# Side-chain changes in a nanobody against a DUF86 protein

Target, a DUF86 domain-containing protein from a Flavobacteriales bacterium: MSEVRSDRVLIEHILEAIDQVLHYTKGMDLRAFLDNRLVQDGVIRNFMVMGEATKRISSEVRSAYPNVEWKKIAGMRDKLVHDYLGIDKHAVWLTVERVLPDARKRLEEIKDQLD

Starting binder, a 118-residue nanobody (VHH): QVQLQESGGGLVQAGGSLRLSCAASGSIPDIAFMGWYRQAPGKEREFVAAIILGKTIDYADSVKGRFTISRDNAKNTVYLQMNSLKPEDTAVYYCAVIVIDPIYKWYWGQGTQVTVSS

Predicted complex (target, then binder):
Amino acid sequence: MSEVRSDRVLIEHILEAIDQVLHYTKGMDLRAFLDNRLVQDGVIRNFMVMGEATKRISSEVRSAYPNVEWKKIAGMRDKLVHDYLGIDKHAVWLTVERVLPDARKRLEEIKDQLD
Amino acid sequence: QVQLQESGGGLVQAGGSLRLSCAASGSIPDIAFMGWYRQAPGKEREFVAAIILGKTIDYADSVKGRFTISRDNAKNTVYLQMNSLKPEDTAVYYCAVIVIDPIYKWYWGQGTQVTVSS
């Protein structure tokens, strides 16, 4: 266990993972994403990073910001790994397209408030 | 809170056509994906066709050119026109919807059987 990591550092880790996903998918449409296994793998890896870091966020922060779906973010890896096996790549892309930009914005605000 | 009702399945000869429909009802805040999956006996459920974000249409390679997906915006209903049916199209066809609020959630219909005889 990383005893020295603060909630702020964990949120920075999550934000870095989101930024990598947004970088990998920059300028892609759905067809380009569906045809690019390397990008898909990179996105799923970063979702695993996000899930693991989110599991370590304190109950104090989770309670202070209940509008964030902490449990769903923490479990995202398991949910999306099934989808990655060719069943639900559309859910992965929709998460990148419709979920991550808002999540990034909310986490940036929380990080600033923990300063 | 989203209910999906499929219809239009049945038995048809190879080379024939069927039209499936799926109507969504209930509390539907934002549908990001509406389409069809299918599952043949002993096989994994596979993607068939969808309308994504109200505009983008995607098809599985195995049905491209034979199947056409369309939507009636007024009725929250999606249709799958299946032409030139083959025995390998035999499966249970499931309507599938992704709603985002604030994180995605899948909703599935009960399935409708399509059987294509040789």

The site is mostly helical. The target's Leu30, Ala91, Leu94 and Val99 offer nonpolar surface, alongside His90 and charged residues such as Arg31, Glu69, Lys72, Lys79 and Arg98. The binder meets it with all three complementarity-determining loops (CDR1, CDR2 and CDR3) and part of its framework. Numbering runs sequentially along each chain and follows no antibody scheme.

Every structure and binding outcome here is computed, and none is measured. Each mutant is built on and compared with the parent, the best design up to that point.

## Ile98Pro

In the Ile98Pro mutant, the binder's predicted hold on the target is much weaker. The parent's Ile98, in CDR3, packs against the target's Ala91 and Leu94, whereas the mutant cannot be placed reliably. Proline shortens the nonpolar reach, removes a backbone NH and restricts the chain, any of which could unsettle the loop.

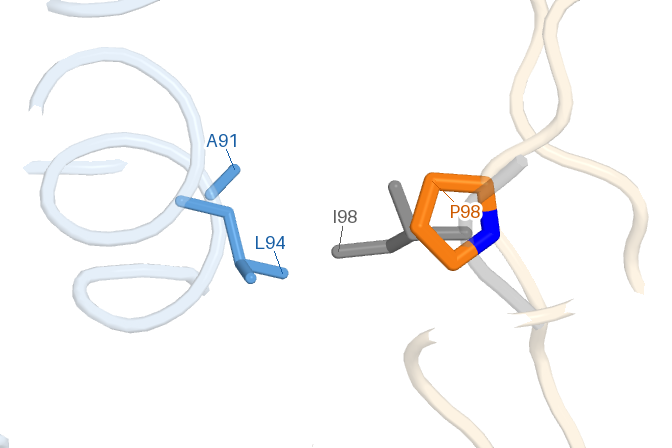
Ile98Pro laid onto the parent's pose near Ala91 and Leu94, with the old side chain gray, the new one orange and target residues blue. Here and below, any dashes link polar atoms that lie close in one sampled model; the discussion ignores those that don't recur across predictions.

## Ile100Val

For Ile100Val, computed binding to the target is lower. Ile100 of CDR3 rests on the target's Arg98 and Val99. Valine is similarly branched but one carbon shorter, so it may fill this space less well, though the mutant's pose is too uncertain to confirm that.

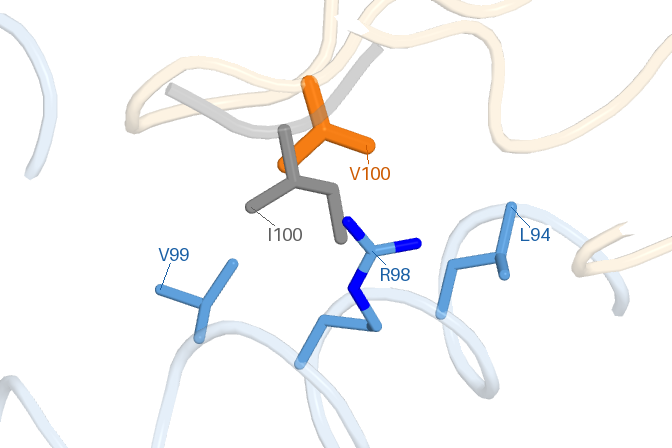
Ile100Val beside the target's Leu94, Arg98 and Val99.

## Tyr59Ser

The Tyr59Ser mutant is predicted to be a much weaker binder than the parent. Tyr59, in CDR2, has no consistent contact with the target, and the mutant yields no dependable pose. Contacts do not explain this result; the ring may support the nanobody's own structure.

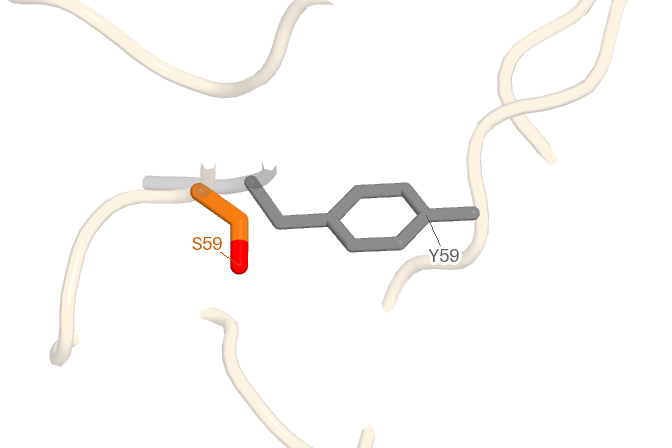
Tyr59Ser, with no target residue near enough to be drawn.

## Ala32Tyr

With Ala32Tyr, the modelled hold on the target is far weaker. The methyl group of Ala32, in CDR1, sits against the target's Leu94. No clear binding arrangement emerges with tyrosine, plausibly because its ring needs more room than this close approach allows.

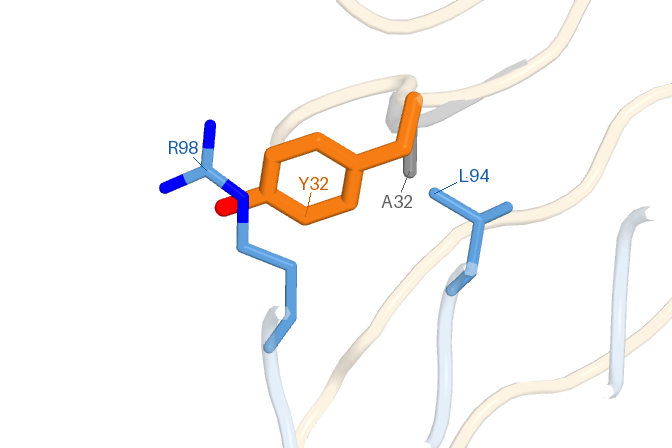
Ala32Tyr near the target's Leu94 and Arg98.

## Phe33Met/Ile100Trp/Tyr104Phe/Trp106Arg

For Phe33Met/Ile100Trp/Tyr104Phe/Trp106Arg, predicted binding is much lower. In the parent, Phe33 of CDR1 packs on the target's His90, and Ile100 on its Arg98 and Val99. Tyr104 of CDR3 lies against the target's Lys79, Leu80 and Ala91, with a hydrogen bond to Asp83 and a backbone hydrogen bond to Lys79. The binder's Trp106 only grazes Asp83 and Ala91.

The mutant loses a ring at 33 and a hydroxyl at 104, and gains bulk at 100 and charge at 106. Its placement is unresolved, and no single change can be blamed.

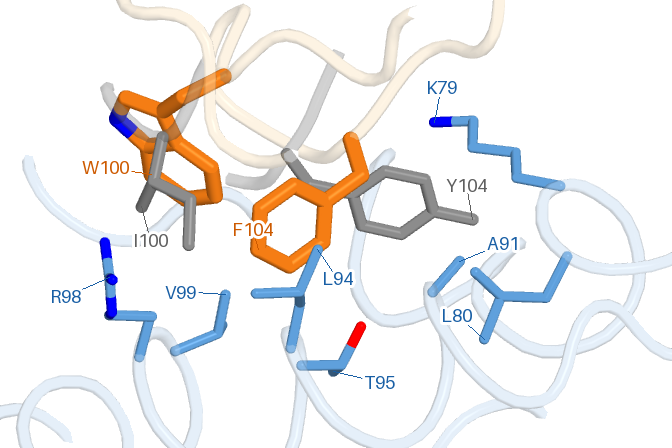
Tyr104Phe and Ile100Trp among the target's Lys79, Leu80, Ala91, Arg98 and Val99.

## Trp106His

The Trp106His mutant is expected to bind more weakly than the parent. Trp106, in CDR3, just brushes the target's Asp83 and Ala91, and the histidine version has no trustworthy pose. Such light contacts say little about the loss, though the shorter side chain may reach the target less well.

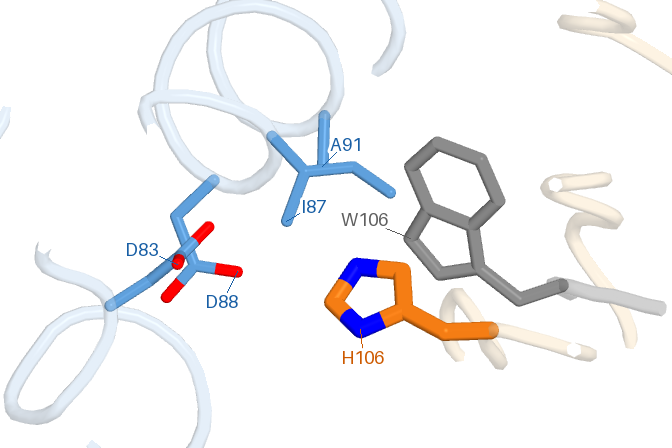
Trp106His near the target's Asp83, Ile87, Asp88 and Ala91.

## Pro102Arg

In the Pro102Arg mutant, the computed hold on the target is much weaker. Pro102 of CDR3 packs against the target's Glu69. Arginine might seem a natural partner for that acid, but no convincing complex forms in the model. The target's Arg106 is also nearby, so repulsion could offset the attraction.

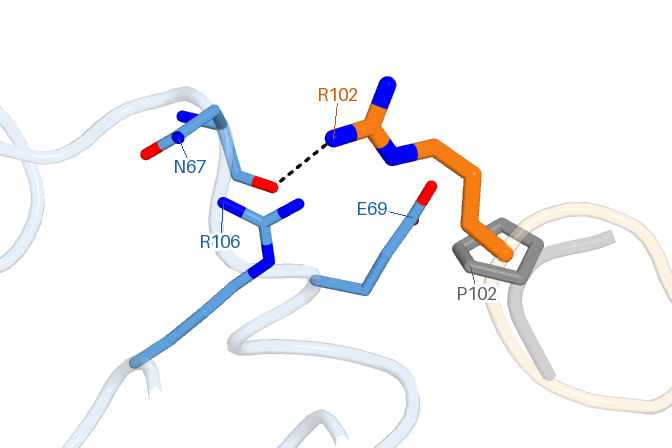
Pro102Arg near the target's Asn67, Glu69 and Arg106.

## Lys105Glu

For Lys105Glu, modelled binding is higher. Lys105, in CDR3, makes no lasting target contact, while Glu105 forms a salt bridge with the target's Lys79. The gain probably comes from replacing a positive charge with a negative one beside the target's Lys72 and Lys79. This mutant becomes the parent.

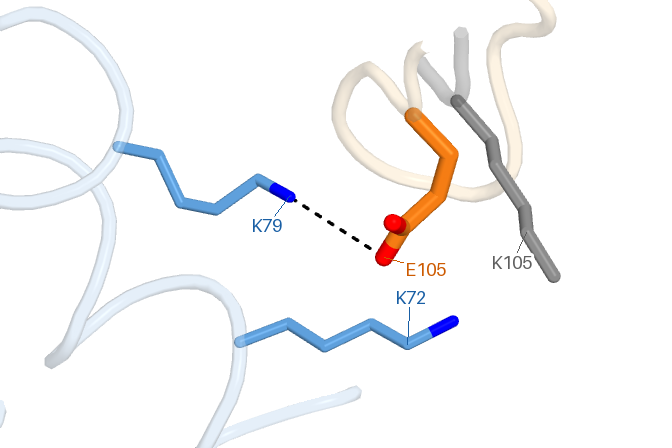
Lys105Glu beside the target's Lys72 and Lys79.

## Tyr104Asn

The Tyr104Asn mutant is a far weaker binder than the parent in the prediction. Tyr104 now packs on the target's Lys79 and Ala91 and hydrogen-bonds to Lys79 through its backbone. Asparagine could in principle keep that bond, yet the mutant finds no well-defined pose. This suggests that the aromatic side chain's packing matters.

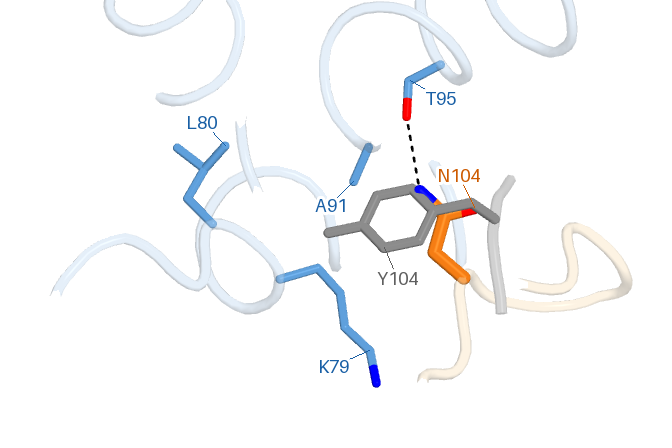
Tyr104Asn among the target's Lys79, Leu80, Ala91 and Thr95.

## Leu53Phe

With Leu53Phe, the binder's predicted grip is much weaker. Leu53 of CDR2 lies against the target's Leu94 and Arg98. Phenylalanine is also nonpolar, but its larger, rigid ring may not fit there. The mutant's position is too uncertain to show a specific clash.

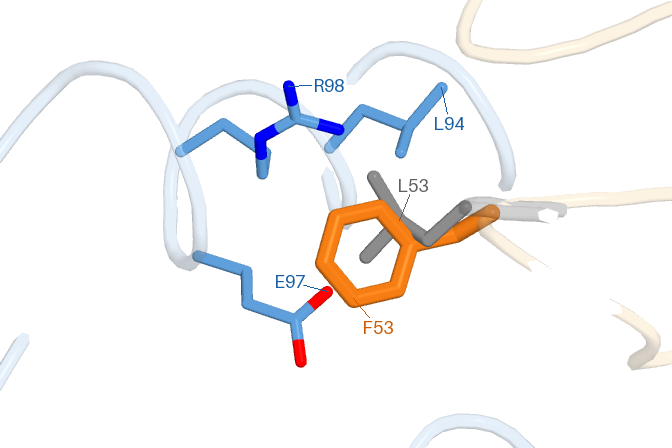
Leu53Phe near the target's Leu94, Glu97 and Arg98.

## Ile103Trp

For Ile103Trp, computed binding is higher. Ile103, in CDR3, touches the target's Lys72 and Met76. Tryptophan keeps both and extends to Glu69, Ile73 and Val99, its broad ring covering nonpolar side chains and the carbon stems of charged ones.

Some neighboring contacts disappear: the binder's Asp101 loses a backbone hydrogen bond to Lys72, Pro102 stops packing on Glu69, and Tyr104 stops packing on Lys79. The wider coverage apparently outweighs these losses. Trp103 joins Glu105 in the parent.

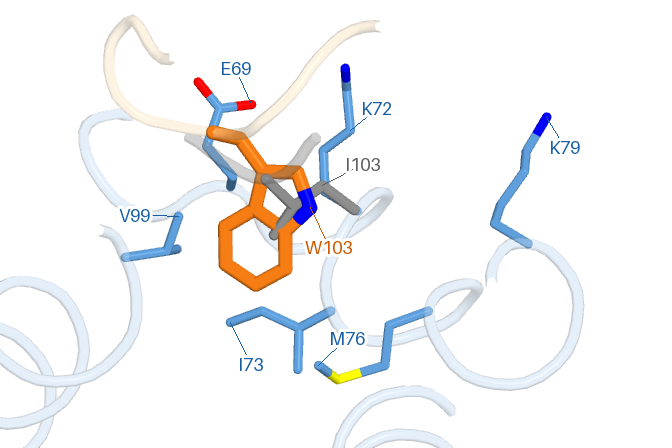
Ile103Trp among the target's Glu69, Lys72, Ile73, Met76 and Val99.

## Asp58Asn

The Asp58Asn mutant is modelled as a much weaker binder than the parent. Both side chains at this CDR2 position hydrogen-bond to the target's His90, so that contact does not explain the drop. Loss of charge is a likelier cause. Asp58 forms a salt bridge with the target's Arg31 in the starting design, and although that bridge is not evident in this parent, the attraction may still count.

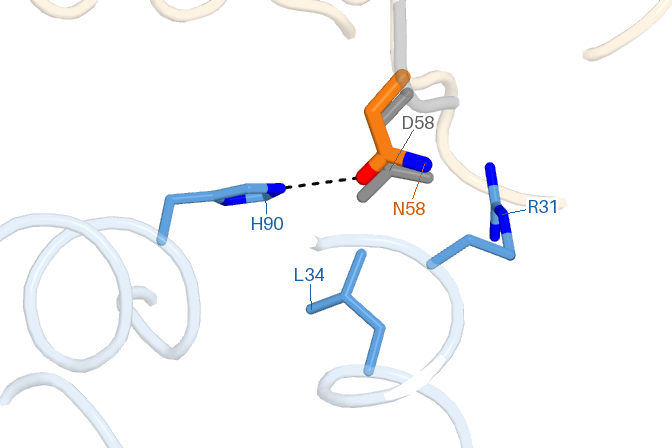
Asp58Asn near the target's Arg31, Leu34 and His90.

## Ile52Val

In the Ile52Val mutant, the predicted hold on the target is essentially unchanged. Ile52 of CDR2 packs on the target's Leu30, His90 and Leu94. Valine gives up His90 but keeps both leucines, which appears to be enough. With no clear gain, the parent retains isoleucine.

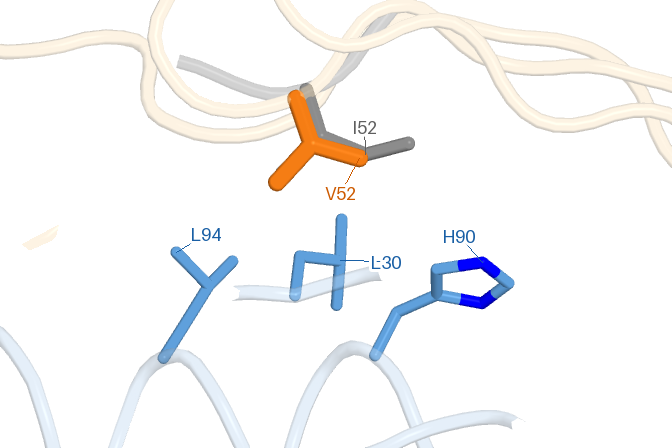
Ile52Val beside the target's Leu30, His90 and Leu94.

## Leu53Pro

For Leu53Pro, expected binding is far lower. Leu53 packs on the target's Leu94 and Arg98, while proline keeps no steady contact. Its CDR2 neighbors also slip, Ile52 off the target's His90 and Thr56 off its Leu30, suggesting that proline distorts the loop. Packing gained by the binder's Phe33 on Leu94, Pro102 on Glu69 and Tyr104 on Lys79 does not compensate.

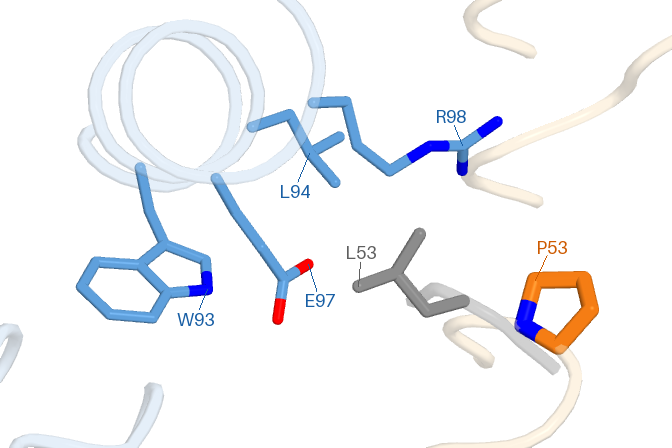
Leu53Pro near the target's Trp93, Leu94, Glu97 and Arg98.

## Asp30Asn/Leu53Asn/Pro102Leu/Trp106Arg

The Asp30Asn/Leu53Asn/Pro102Leu/Trp106Arg mutant is predicted to be a stronger binder than the parent. In CDR1, Asp30 has by now lost its starting salt bridge with the target's Arg98, and Asn30 only skims that residue. Asn53 trades leucine's packing on Leu94 and Arg98 for hydrogen bonds to the target's Glu97 and Arg98, which suits an amide able to both donate and accept.

In CDR3, Pro102 grazes the target's Glu69 and Val99, whereas Leu102 packs on Asn67 and Glu69. Trp106, which in this parent packs on and hydrogen-bonds to the target's Asp88, gives way to an arginine that forms a salt bridge with it. The binder's Trp103 also reaches the target's Thr95.

All four changes are carried forward, but none is tested alone, so the credit stays with the set. Trp106Arg also appeared in the earlier combination that fared poorly, which shows how little a group's result says about one member.

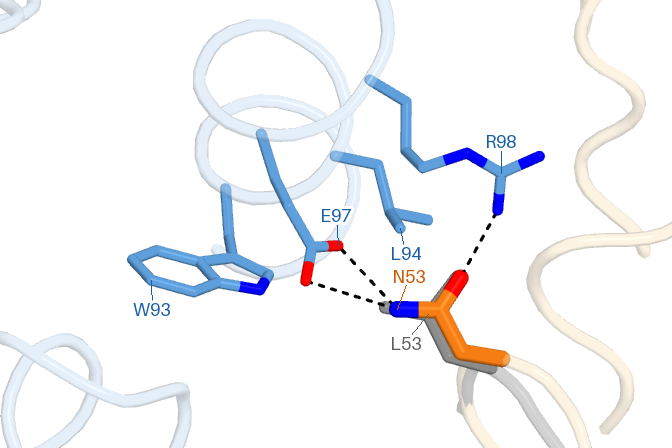
Leu53Asn near the target's Trp93, Leu94, Glu97 and Arg98.

## Ile52Val on the Asn53 parent

With Ile52Val on this parent, the modelled hold is about the same. Valine again keeps the target's Leu30 and Leu94 and loses His90. The framework's Arg45 also stops packing on the target's Tyr84. A similar result in both backgrounds suggests that isoleucine's extra carbon is dispensable here, though the change is not adopted.

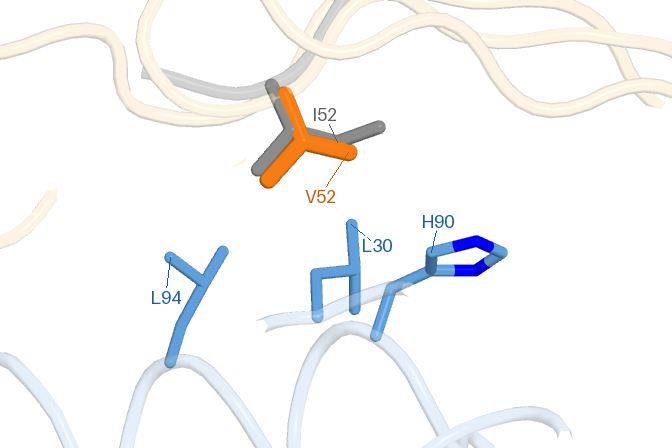
Ile52Val with the target's Leu30, His90 and Leu94.

## Phe33Tyr/Ile57Leu/Ile98Leu/Tyr104Gln

For Phe33Tyr/Ile57Leu/Ile98Leu/Tyr104Gln, computed binding is much lower. Tyr33 preserves the packing on the target's His90, and Leu57 in CDR2 adds a backbone hydrogen bond to its Arg31 where isoleucine had no steady contact. Leu98 keeps the target's Ala91 but loses Leu94. Gln104 leaves the tyrosine's place on Leu80 and Ala91 for Leu94 and Thr95, and the binder's Leu102 comes away from Asn67 and Glu69.

Disturbed CDR3 packing is a plausible cause, consistent with the single changes at 98 and 104, but the effects cannot be separated. The parent stands.

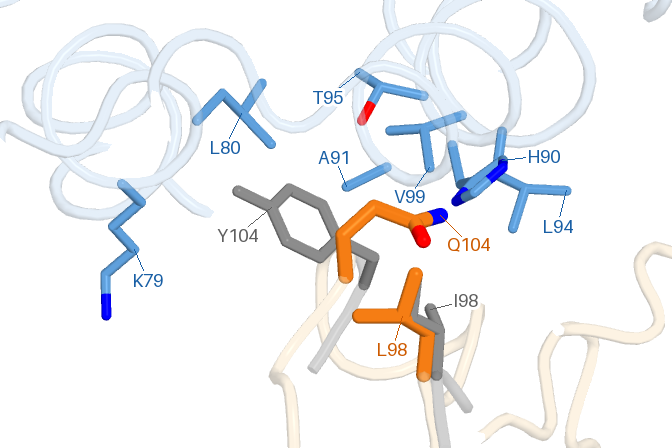
Tyr104Gln and Ile98Leu among the target's Leu80, Ala91, Leu94 and Thr95.

## The resulting design

The best design carries Asp30Asn/Leu53Asn/Pro102Leu/Ile103Trp/Lys105Glu/Trp106Arg. It is predicted to bind far better than the starting nanobody, with a confidently modelled interface. In this complex, Glu105 pairs with the target's Lys72 instead of Lys79, and the framework's Tyr37, Glu44, Arg45 and Trp108 pack on the target loop bearing Tyr84 and Leu85.

Final sequence: QVQLQESGGGLVQAGGSLRLSCAASGSIPNIAFMGWYRQAPGKEREFVAAIINGKTIDYADSVKGRFTISRDNAKNTVYLQMNSLKPEDTAVYYCAVIVIDLWYERYWGQGTQVTVSS

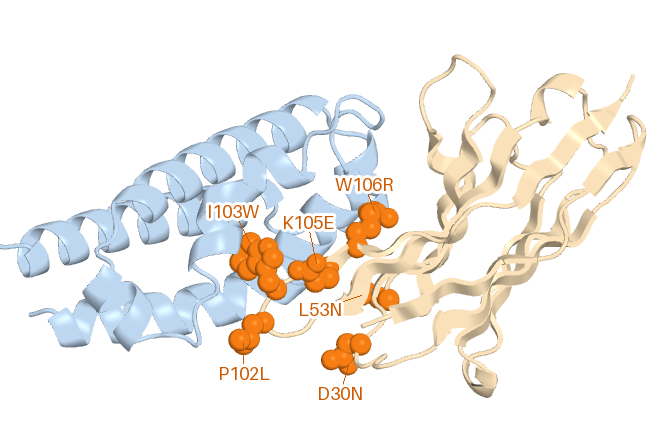
The whole final complex, with the target pale blue, the binder pale orange and side chains that differ from the start as orange spheres.

## What this target wants from a binder

The predictions favor closely fitted nonpolar contacts around the target's Ala91, Leu94 and Val99: a small side chain at binder position 32, isoleucine at 98 and 100, and isoleucine or valine at 52. They favor large aromatics in CDR3, with Trp103 spread over the patch around the target's Ile73 and Met76, and Tyr104 on its Leu80 and Ala91. Phe33 stays against the target's His90, although it is never varied alone.

Around this core, the predictions favor complementary charge, with acids at 58 for the target's Arg31 and at 105 for its Lys72 or Lys79. Asn53 facing Glu97 and Arg98, Leu102 on Asn67 and Glu69, and Arg106 facing Asp88 are supported only as a group, together with Asn30.

The models argue against proline at 53 or 98, bulky rings at 32 or 53, arginine at 102, histidine at 106, shortening Ile100, neutralizing Asp58 and exchanging Tyr104 for an amide. They also favor keeping Tyr59, even though it makes no steady contact with the target.